# Reading a nanobody interface on NirD

Acidic side chains are costly to bury: once stripped of water, they need other partners for their charge. This site on NirD, the small subunit of an actinomycete nitrite reductase, set an acidic loop beside strands bearing aromatic rings, so a nanobody faced both charged and greasy surface.

Target sequence: MSRWVPVCRYDQLEVERGSAALVEGEQIALYRLPDGSVHALHNRDPFSRAYVMARGIVGSFGGTPYVASPMHKQGFSLATGQCLDDAETAVKVYPVRISDGVVHVAWEGSP

Starting nanobody: EVQLVESGGGLVQPGGSLRLSCAASGFTFSKSAMSWVRQAPGKGLEWIGRIFVMDLVLYNPSLKSLVTISRDNSKNTLYLQMNSLRAEDTATYYCAKVNKYRSGIGGFAGLDYWGQGTTVTVSS

A model of the two together, with the target as the first chain:
């Protein structure tokens, strides 16, 4: 079962910069894009295993927004979490909703 | 073992077109990013572009108007289409496989397996 968990105010997010948040014991990286959208990934880099995705470089090409991990620069789709260079590696994506200036993520926790 | 075999090189007139192929084996082609690189005689390596697993392509900006990279996952084959060829496009052309553990967004990052290359000569 899932629910919308409030994380932070929207105006606390810098455009094209990641922010780390702790949500229900999980580290989540949030990214605000120039079009106003917000994306959320798990903060753990699956290649380095370090919790660093929020410090990654945000970019876009071909209409695909991505983040490059700061460790080895692997790129991940912000929409799907898919590694751009490897079909078998992905980072978990959390759906995002903004309500009354507050960013929420969908979280599927056990009771 | 990873094997990459380029073909389709040869002599072409200036202004001509050529399509190079790279036959891939020894890995799951559809699940990996691939790149083209060239080396003109007596020069260093020049990165051409990278095709990602989502079929997006990032090109070297200086070459983007001259080349098109595509792939056919059903044939395990990477392609490089070149148009309006000039003498300065004379080079050995290599395909390369991206290593996901040392990758990056583009350039030479993560290119760990290379083919033997195919030679293109643009001459009148």
């Amino acid at each position: 079962m899932s629910r919308w968990v409030p994380v932070c105010r929207y105006d606390q997010l810098e455009v094209e910069r990641g922010s780390a948040a702790l949500v229900e014991g999980e580290q989540i990286a949030l990214y605000r894009l120039p079009d106003g959208s917000v994306h959320a990934l798990h903060n753990r880099d699956p290649f380095s295993r370090a919790y660093v995705m929020a410090r990654g470089i945000v970019g876009s090409f071909g209409g695909t927004p991505y983040v490059a991990s700061p460790m080895h620069k692997q790129g991940f789709s912000l929409a799907t979490g898919q590694c751009l260079d490897d079909a078998e590696t992905a980072v978990k994506v959390y759906p995002v909703r903004i309500s009354d200036g507050v960013v929420h993520v969908a979280w599927e926790g056990s009771p | 073992e990873v094997q990459l075999v380029e073909s389709g090189g040869g002599l072409v007139q200036p202004g001509g077109s050529l399509r190079l192929s790279c036959a891939a084996s020894g890995f799951t082609f559809s699940k990996s990013a691939m790149s083209w690189v060239r080396q003109a005689p007596g020069k260093g390596l020049e990165w051409i572009g990278r095709i990602f697993v989502m079929d997006l392509v990032l090109y070297n900006p200086s070459l983007k108007s001259l080349v098109t990279i595509s792939r056919d996952n059903s044939k395990n084959t990477l392609y490089l289409q070149m148009n309006s060829l000039r003498a300065e496009d004379t080079a050995t052309y290599y395909c390369a496989k991206v290593n996901k553990y040392r990758s990056g967004i583009g350039g030479f990052a993560g290119l760990d397996y290379w083919g033997q290359g195919t030679t293109v000569t643009v001459s009148s």

All structures, and every gain, loss or tie described here, were computed rather than measured. Each mutant was compared with its parent, the best design up to that point. Numbering is sequential along each chain, with no antibody scheme applied.

## 1. p.Arg102Lys

Arg102, in the nanobody's CDR3, only grazed target Gln74. With lysine there, the mutant ranked about the same, and the parent stayed. Lys102 found no lasting contact, suggesting a peripheral position.

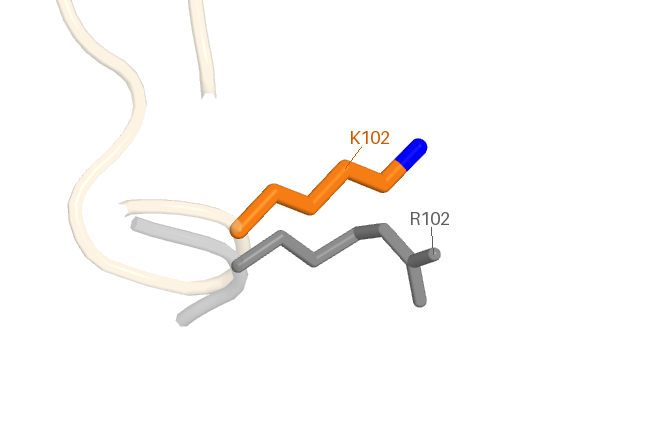
p.Arg102Lys, with the old side chain gray and the new one orange; target residues, blue in other close-ups, are too distant to appear. Here and below, any dashes link polar atoms that lie close in one sampled model; the text goes by what most predictions agree on, which may be fewer bonds.

## 2. p.Phe52Tyr

This mutation added a hydroxyl to a CDR2 ring lying against target Phe61, Leu84 and Asp85. It was expected to reduce affinity. No reliable pose emerged, but the snug, partly hydrophobic spot may have offered the hydroxyl neither room nor a partner.

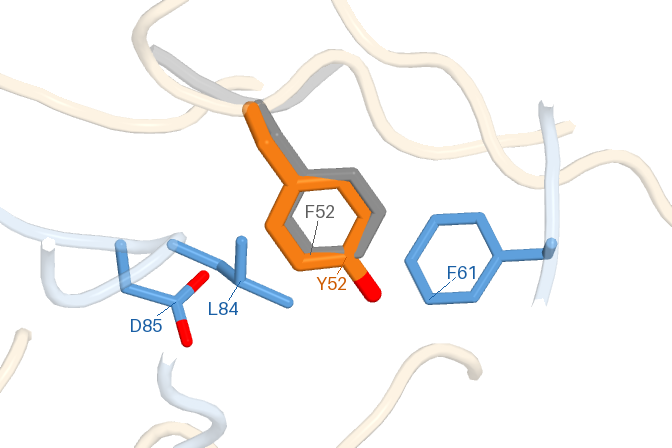
p.Phe52Tyr beside target Phe61, Leu84 and Asp85.

## 3. p.Lys100His

Lys100 in CDR3 leaned on target Phe47, formed a salt bridge with Asp86 and made a backbone hydrogen bond to Gln74. The histidine mutant ranked worse. Its placement was uncertain; a shorter, mostly neutral side chain probably could not replace lysine's reach and charge.

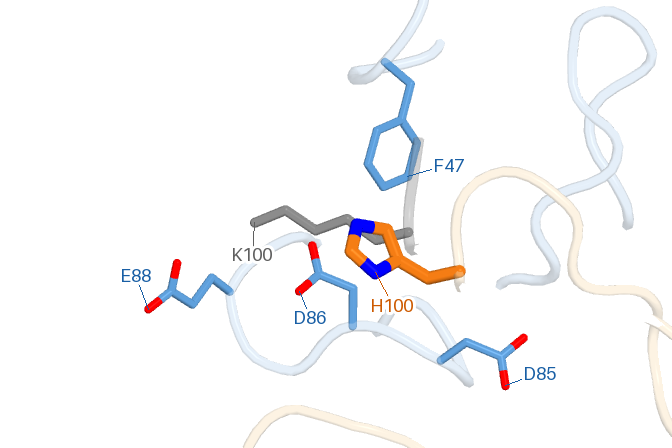
p.Lys100His among target Phe47, Asp85, Asp86 and Glu88.

## 4. p.Ser32Tyr

Ser32 in CDR1 just brushed target Asp85. With tyrosine, the nanobody was predicted to bind worse. The complex was too uncertain to interpret, though the long ring may have crowded the acidic loop.

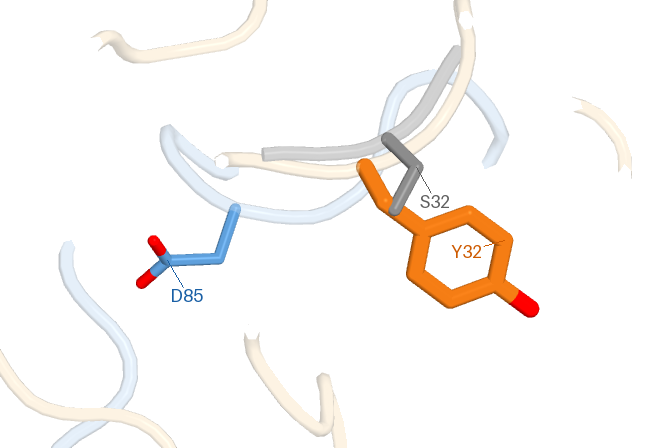
p.Ser32Tyr next to target Asp85.

## 5. p.Val98Asn/p.Ile105Tyr

In CDR3, Val98 rested on target Asp85, and Ile105 on target Tyr66 and Ala68. The double mutant ranked worse and gave no dependable pose. Both mutations put polar groups at packing positions, and either could have been responsible.

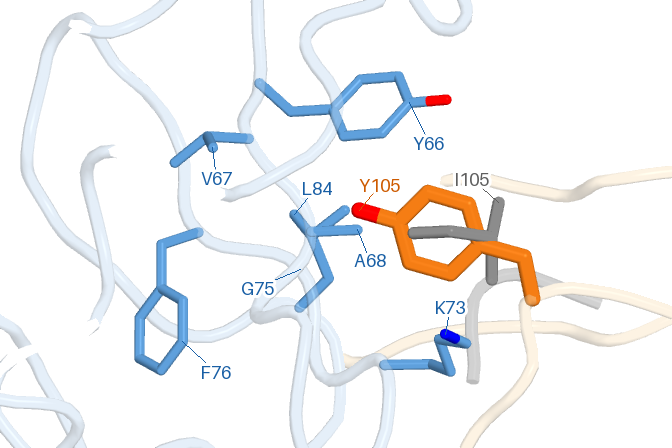
p.Ile105Tyr near target Tyr66, Ala68, Lys73, Gly75 and Leu84.

## 6. p.Tyr101Trp/p.Ile105Phe

Two CDR3 side chains grew: Tyr101, which touched target Phe47, and Ile105, which touched target Tyr66 and Ala68. The mutant ranked better and became the parent. Trp101 kept the Phe47 contact, while Phe105 spread across target Phe61, Tyr66, Gly75 and Leu84. Fuller coverage of that hydrophobic patch was a plausible cause, although this pair could not apportion the credit.

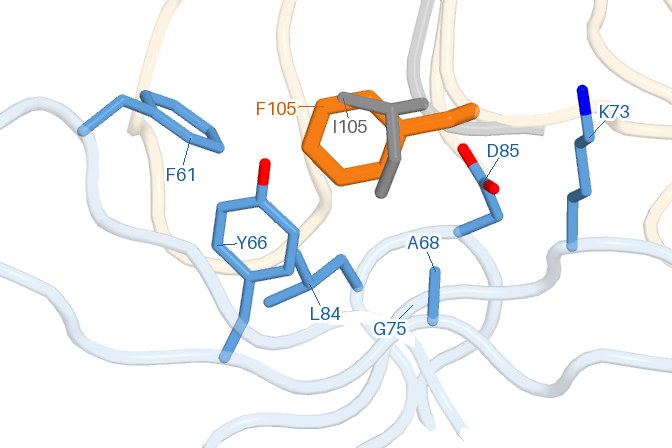
p.Ile105Phe with target Phe61, Tyr66, Ala68, Gly75 and Leu84.

## 7. p.Trp101Ser

Serine replaced the new indole that lay on target Phe47. Predicted binding was worse. There was no trustworthy pose, but the loss of aromatic packing offered the simplest explanation.

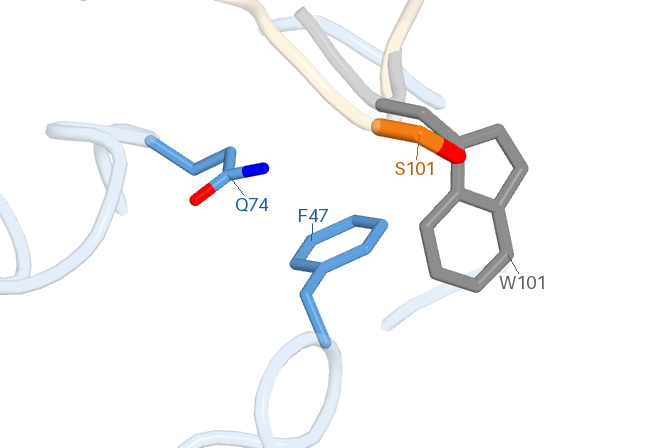
p.Trp101Ser beside target Phe47 and Gln74.

## 8. p.Lys31Gln/p.Phe52Leu

Lys31 in CDR1 shared a backbone hydrogen bond with target Ala87 and a salt bridge with Glu88; Phe52 covered target Phe61, Leu84 and Asp85. Together the mutations ranked far worse, leaving the binding geometry unresolved. A charge and a ring had gone at once, and their costs could not be separated.

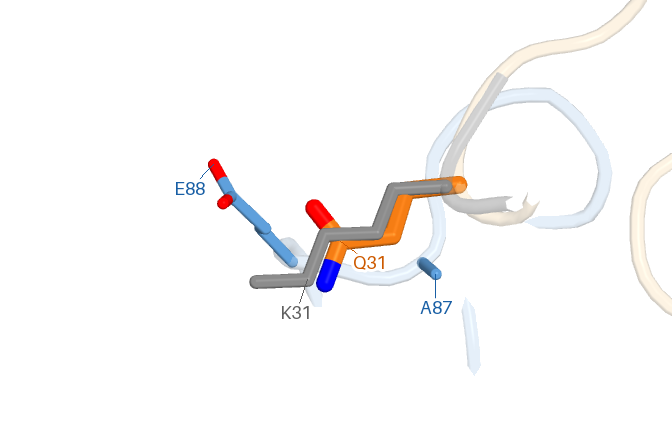
p.Lys31Gln alongside target Ala87 and Glu88.

## 9. p.Phe105Pro

Proline took the place of the ring seated on target Phe61, Tyr66, Gly75 and Leu84. This was expected to reduce affinity sharply. The nanobody could not be placed reliably; proline presumably left the patch uncovered and may also have distorted the CDR3 backbone.

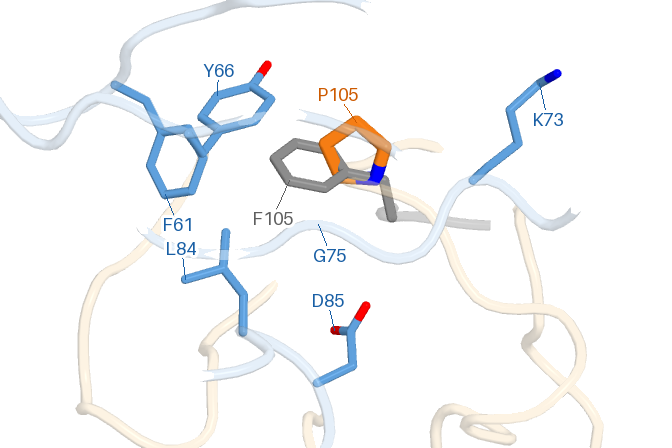
p.Phe105Pro facing target Phe61, Tyr66, Gly75 and Leu84.

## 10. p.Ala33Tyr/p.Phe105Tyr

Ala33 sat against target Asp85, their backbones hydrogen-bonded, while Phe105 occupied the hydrophobic patch. With tyrosine at both positions, the mutant ranked far worse. No convincing pose was found. Crowding at 33 or an awkward hydroxyl at 105 could each have contributed.

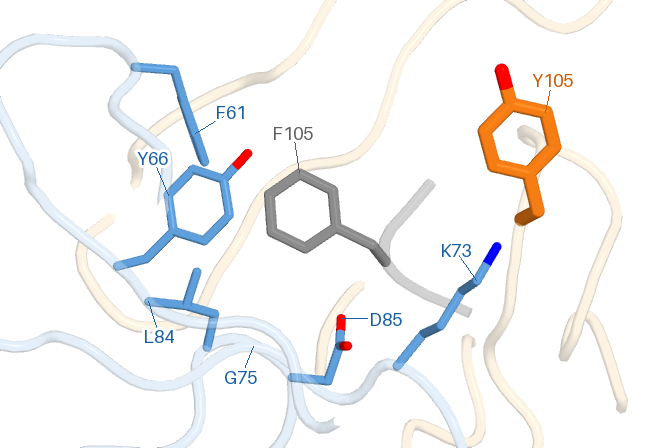
p.Phe105Tyr, laid onto the earlier design's pose, with target Phe61, Tyr66, Lys73 and Leu84.

## 11. p.Leu56Gln

Leu56 in CDR2 contacted target Phe61 and Thr64. Glutamine was expected to enhance affinity and was carried forward. Gln56 retained only Phe61, and nanobody Met54 lost its contact with target Gln82. The contacts did not explain the gain; perhaps a polar residue suited the rim of the interface.

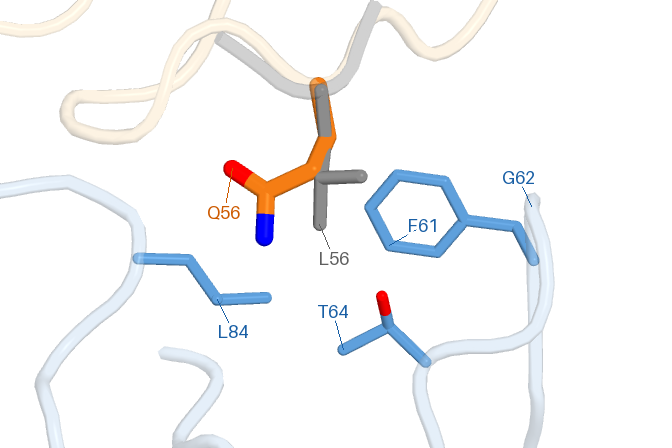
p.Leu56Gln near target Phe61, Gly62, Thr64 and Leu84.

## 12. p.Phe52Met

A flexible thioether replaced the ring against target Phe61, Leu84 and Asp85. The mutant was predicted to bind far worse, with no well-defined pose. Given the tyrosine result, this position seemed to need a flat, unsubstituted ring, with hydrophobicity alone insufficient.

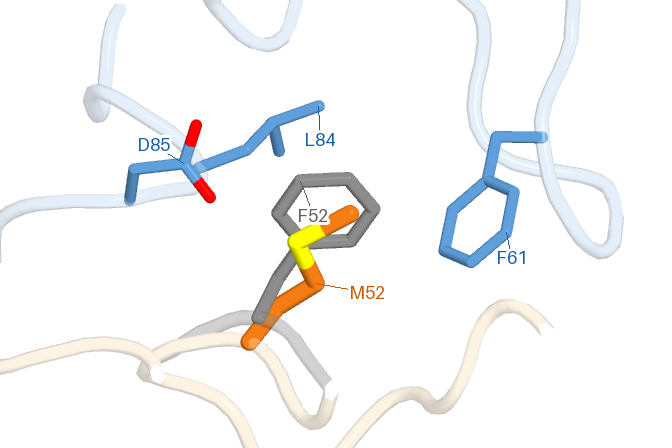
p.Phe52Met against target Phe61, Leu84 and Asp85.

## 13. p.Gln56Leu/p.Phe105Leu

Gln56 touched target Phe61, while Phe105 covered its patch and by now shared a backbone hydrogen bond with target Lys73. Leucine at both sites ranked worse. Leu56 regained target Thr64, but Leu105 reached only Tyr66 and Ala68, as isoleucine had. Undoing the gain at 56 and shrinking the footprint at 105 may both have mattered.

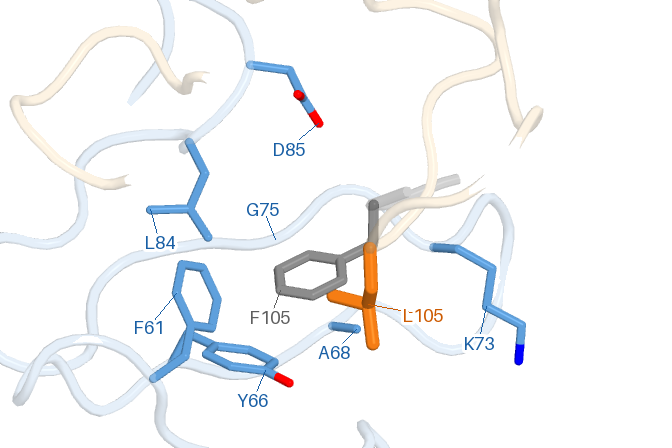
p.Phe105Leu among target Phe61, Tyr66, Ala68, Lys73 and Leu84.

## 14. p.Ser103Ala

Ser103 in CDR3 touched target Asp85 and hydrogen-bonded to it. Removing the hydroxyl left the ranking essentially unchanged, so serine was retained. Ala103 still lay against Asp85, and the lost bond had apparently been worth little, perhaps because water competed for it.

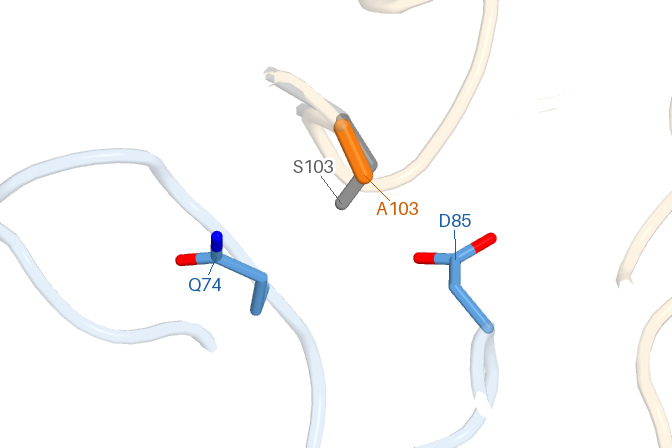
p.Ser103Ala with target Gln74 and Asp85.

## 15. p.Ser32Asn/p.Trp101Ser

Ser32 skimmed target Asp85, and Trp101 lay on target Phe47. This pair of mutations ranked worse. Asn32 remained marginal, Ser101 left Phe47 and only grazed target Gln74, and nanobody Met54 recovered target Gln82. Serine at 101 had already been unfavorable alone, so it could account for the decline.

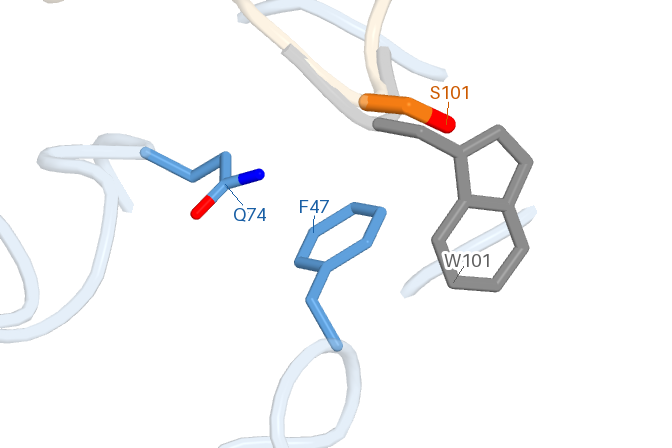
p.Trp101Ser near target Phe47 and Gln74.

## 16. p.Ser32Ile

Ser32, still scarcely in reach of target Asp85, became a branched hydrophobic residue. The mutant ranked far better and took over as parent. Ile32 packed against target Asp86, and CDR3 shifted its contacts too. Trp101 gained a backbone hydrogen bond to target Gln74, while Ser103 paired its backbone with that of target His72 and moved its packing from Asp85 to Gln74. Isoleucine probably filled a space too small for tyrosine and helped seat the neighboring loop.

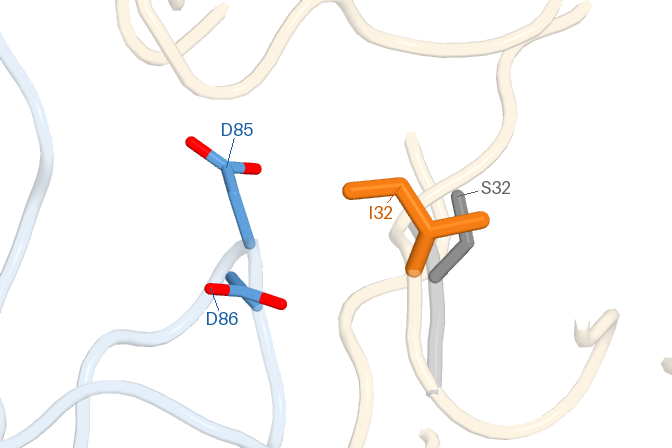
p.Ser32Ile beside target Asp85 and Asp86.

## 17. p.Val98Tyr/p.Trp101Tyr

Val98 abutted target Asp85, and Trp101 engaged target Phe47 and Gln74. The two tyrosines were expected to reduce affinity greatly. Tyr98 still touched Asp85, but Tyr101 had no stable partner; Ile32 lost target Asp86, and Lys100 lost Phe47 and Gln74. A new salt bridge from Lys100 to target Glu88 did not compensate, nor did backbone hydrogen bonds from Arg102 to Gln74 and Phe105 to Asp85. Bulk at 98 may have displaced the loop, though neither mutation was tested alone.

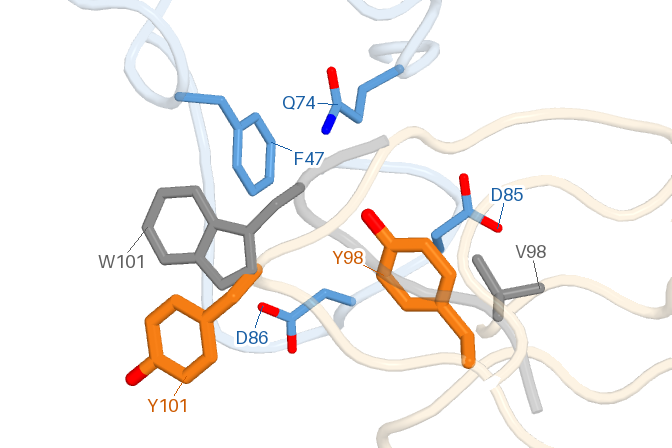
p.Val98Tyr/p.Trp101Tyr with target Phe47, Gln74, Asp85 and Asp86.

## 18. p.Phe105Tyr

Phe105 now nestled among target Phe61, Tyr66, Lys73, Gly75 and Leu84, with its backbone bonded to Lys73. With just a hydroxyl added, the nanobody was predicted to bind worse. Tyr105 kept only its packing against Lys73, and nanobody Ser103 and Gly104 lost their backbone bonds to target His72. The patch apparently could not accommodate the hydroxyl, and the adjacent backbone shifted with the ring.

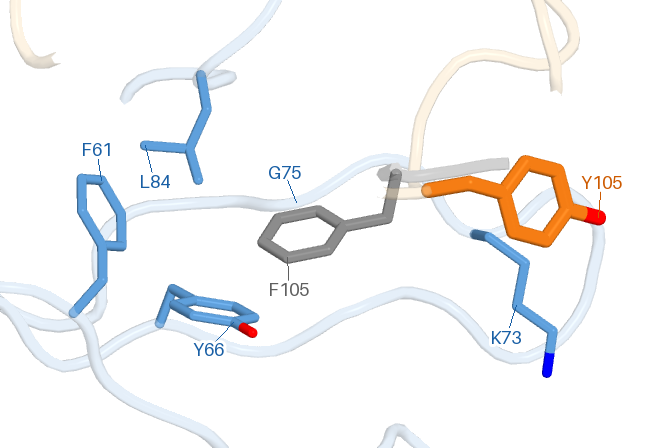
p.Phe105Tyr among target Phe61, Tyr66, Lys73, Gly75 and Leu84.

## 19. p.Lys100Tyr/p.Ser103Asn

Lys100 held target Phe47, Gln74 and Asp86, while Ser103 engaged target His72, Gln74 and Asp85. The mutant ranked far worse, and its pose was indeterminate. Earlier single mutants made loss of the lysine the likelier cause, without clearing asparagine.

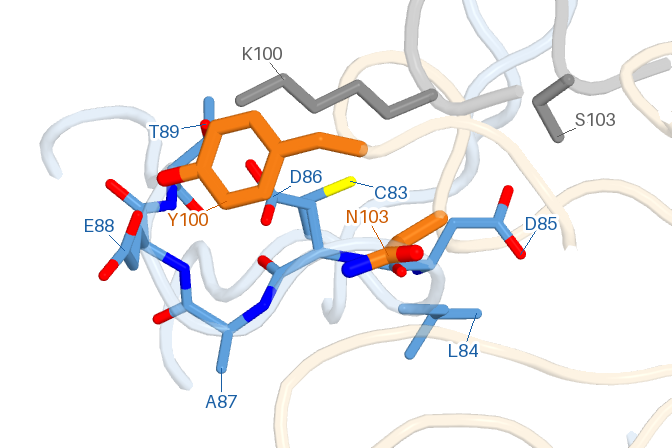
p.Lys100Tyr/p.Ser103Asn, laid onto the earlier design's pose, along the target loop from Cys83 to Thr89.

## What the target wanted

The best design was mutant 16, carrying p.Ser32Ile/p.Leu56Gln/p.Tyr101Trp/p.Ile105Phe. It ranked far better than the starting nanobody, and its interface was predicted with moderate confidence.

Final nanobody: EVQLVESGGGLVQPGGSLRLSCAASGFTFSKIAMSWVRQAPGKGLEWIGRIFVMDQVLYNPSLKSLVTISRDNSKNTLYLQMNSLRAEDTATYYCAKVNKWRSGFGGFAGLDYWGQGTTVTVSS

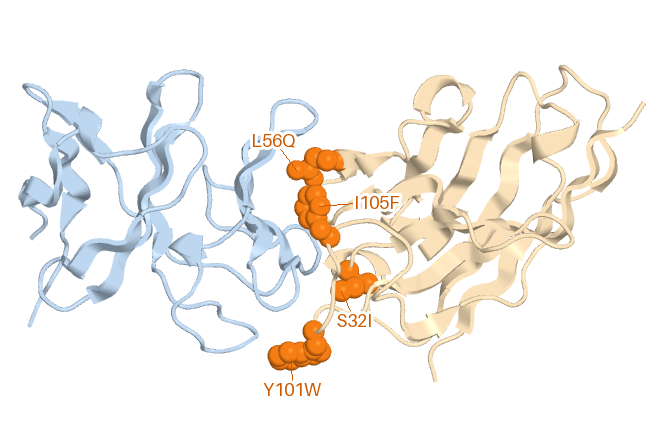
The final complex, with the target pale blue, the nanobody pale orange and side chains that differ from the start as orange spheres.

Around the acidic loop, the predictions favored a design combining positive charge with compact packing. Nanobody Lys31, Arg50 and Lys100 paired with target Glu88, Asp85 and Asp86 respectively, although only Lys100 was probed alone. The nanobody's Ile32, Ala33, Val53 and Val98 fitted closely around that loop, and backbone hydrogen bonds tied CDR3 to target His72 through Gln74.

On the hydrophobic surface, they favored plain phenyl rings at nanobody positions 52 and 105, and a large aromatic at 101 against target Phe47. Glutamine was preferred to leucine at 56, while lysine at 102 and alanine at 103 were tolerated. The predictions argued against hydroxyls on either phenyl ring, methionine at 52, proline at 105, serine at 101, histidine at 100 and tyrosine at 32. Tyrosine at 33 or 98 also looked risky, though that evidence came only from double mutants.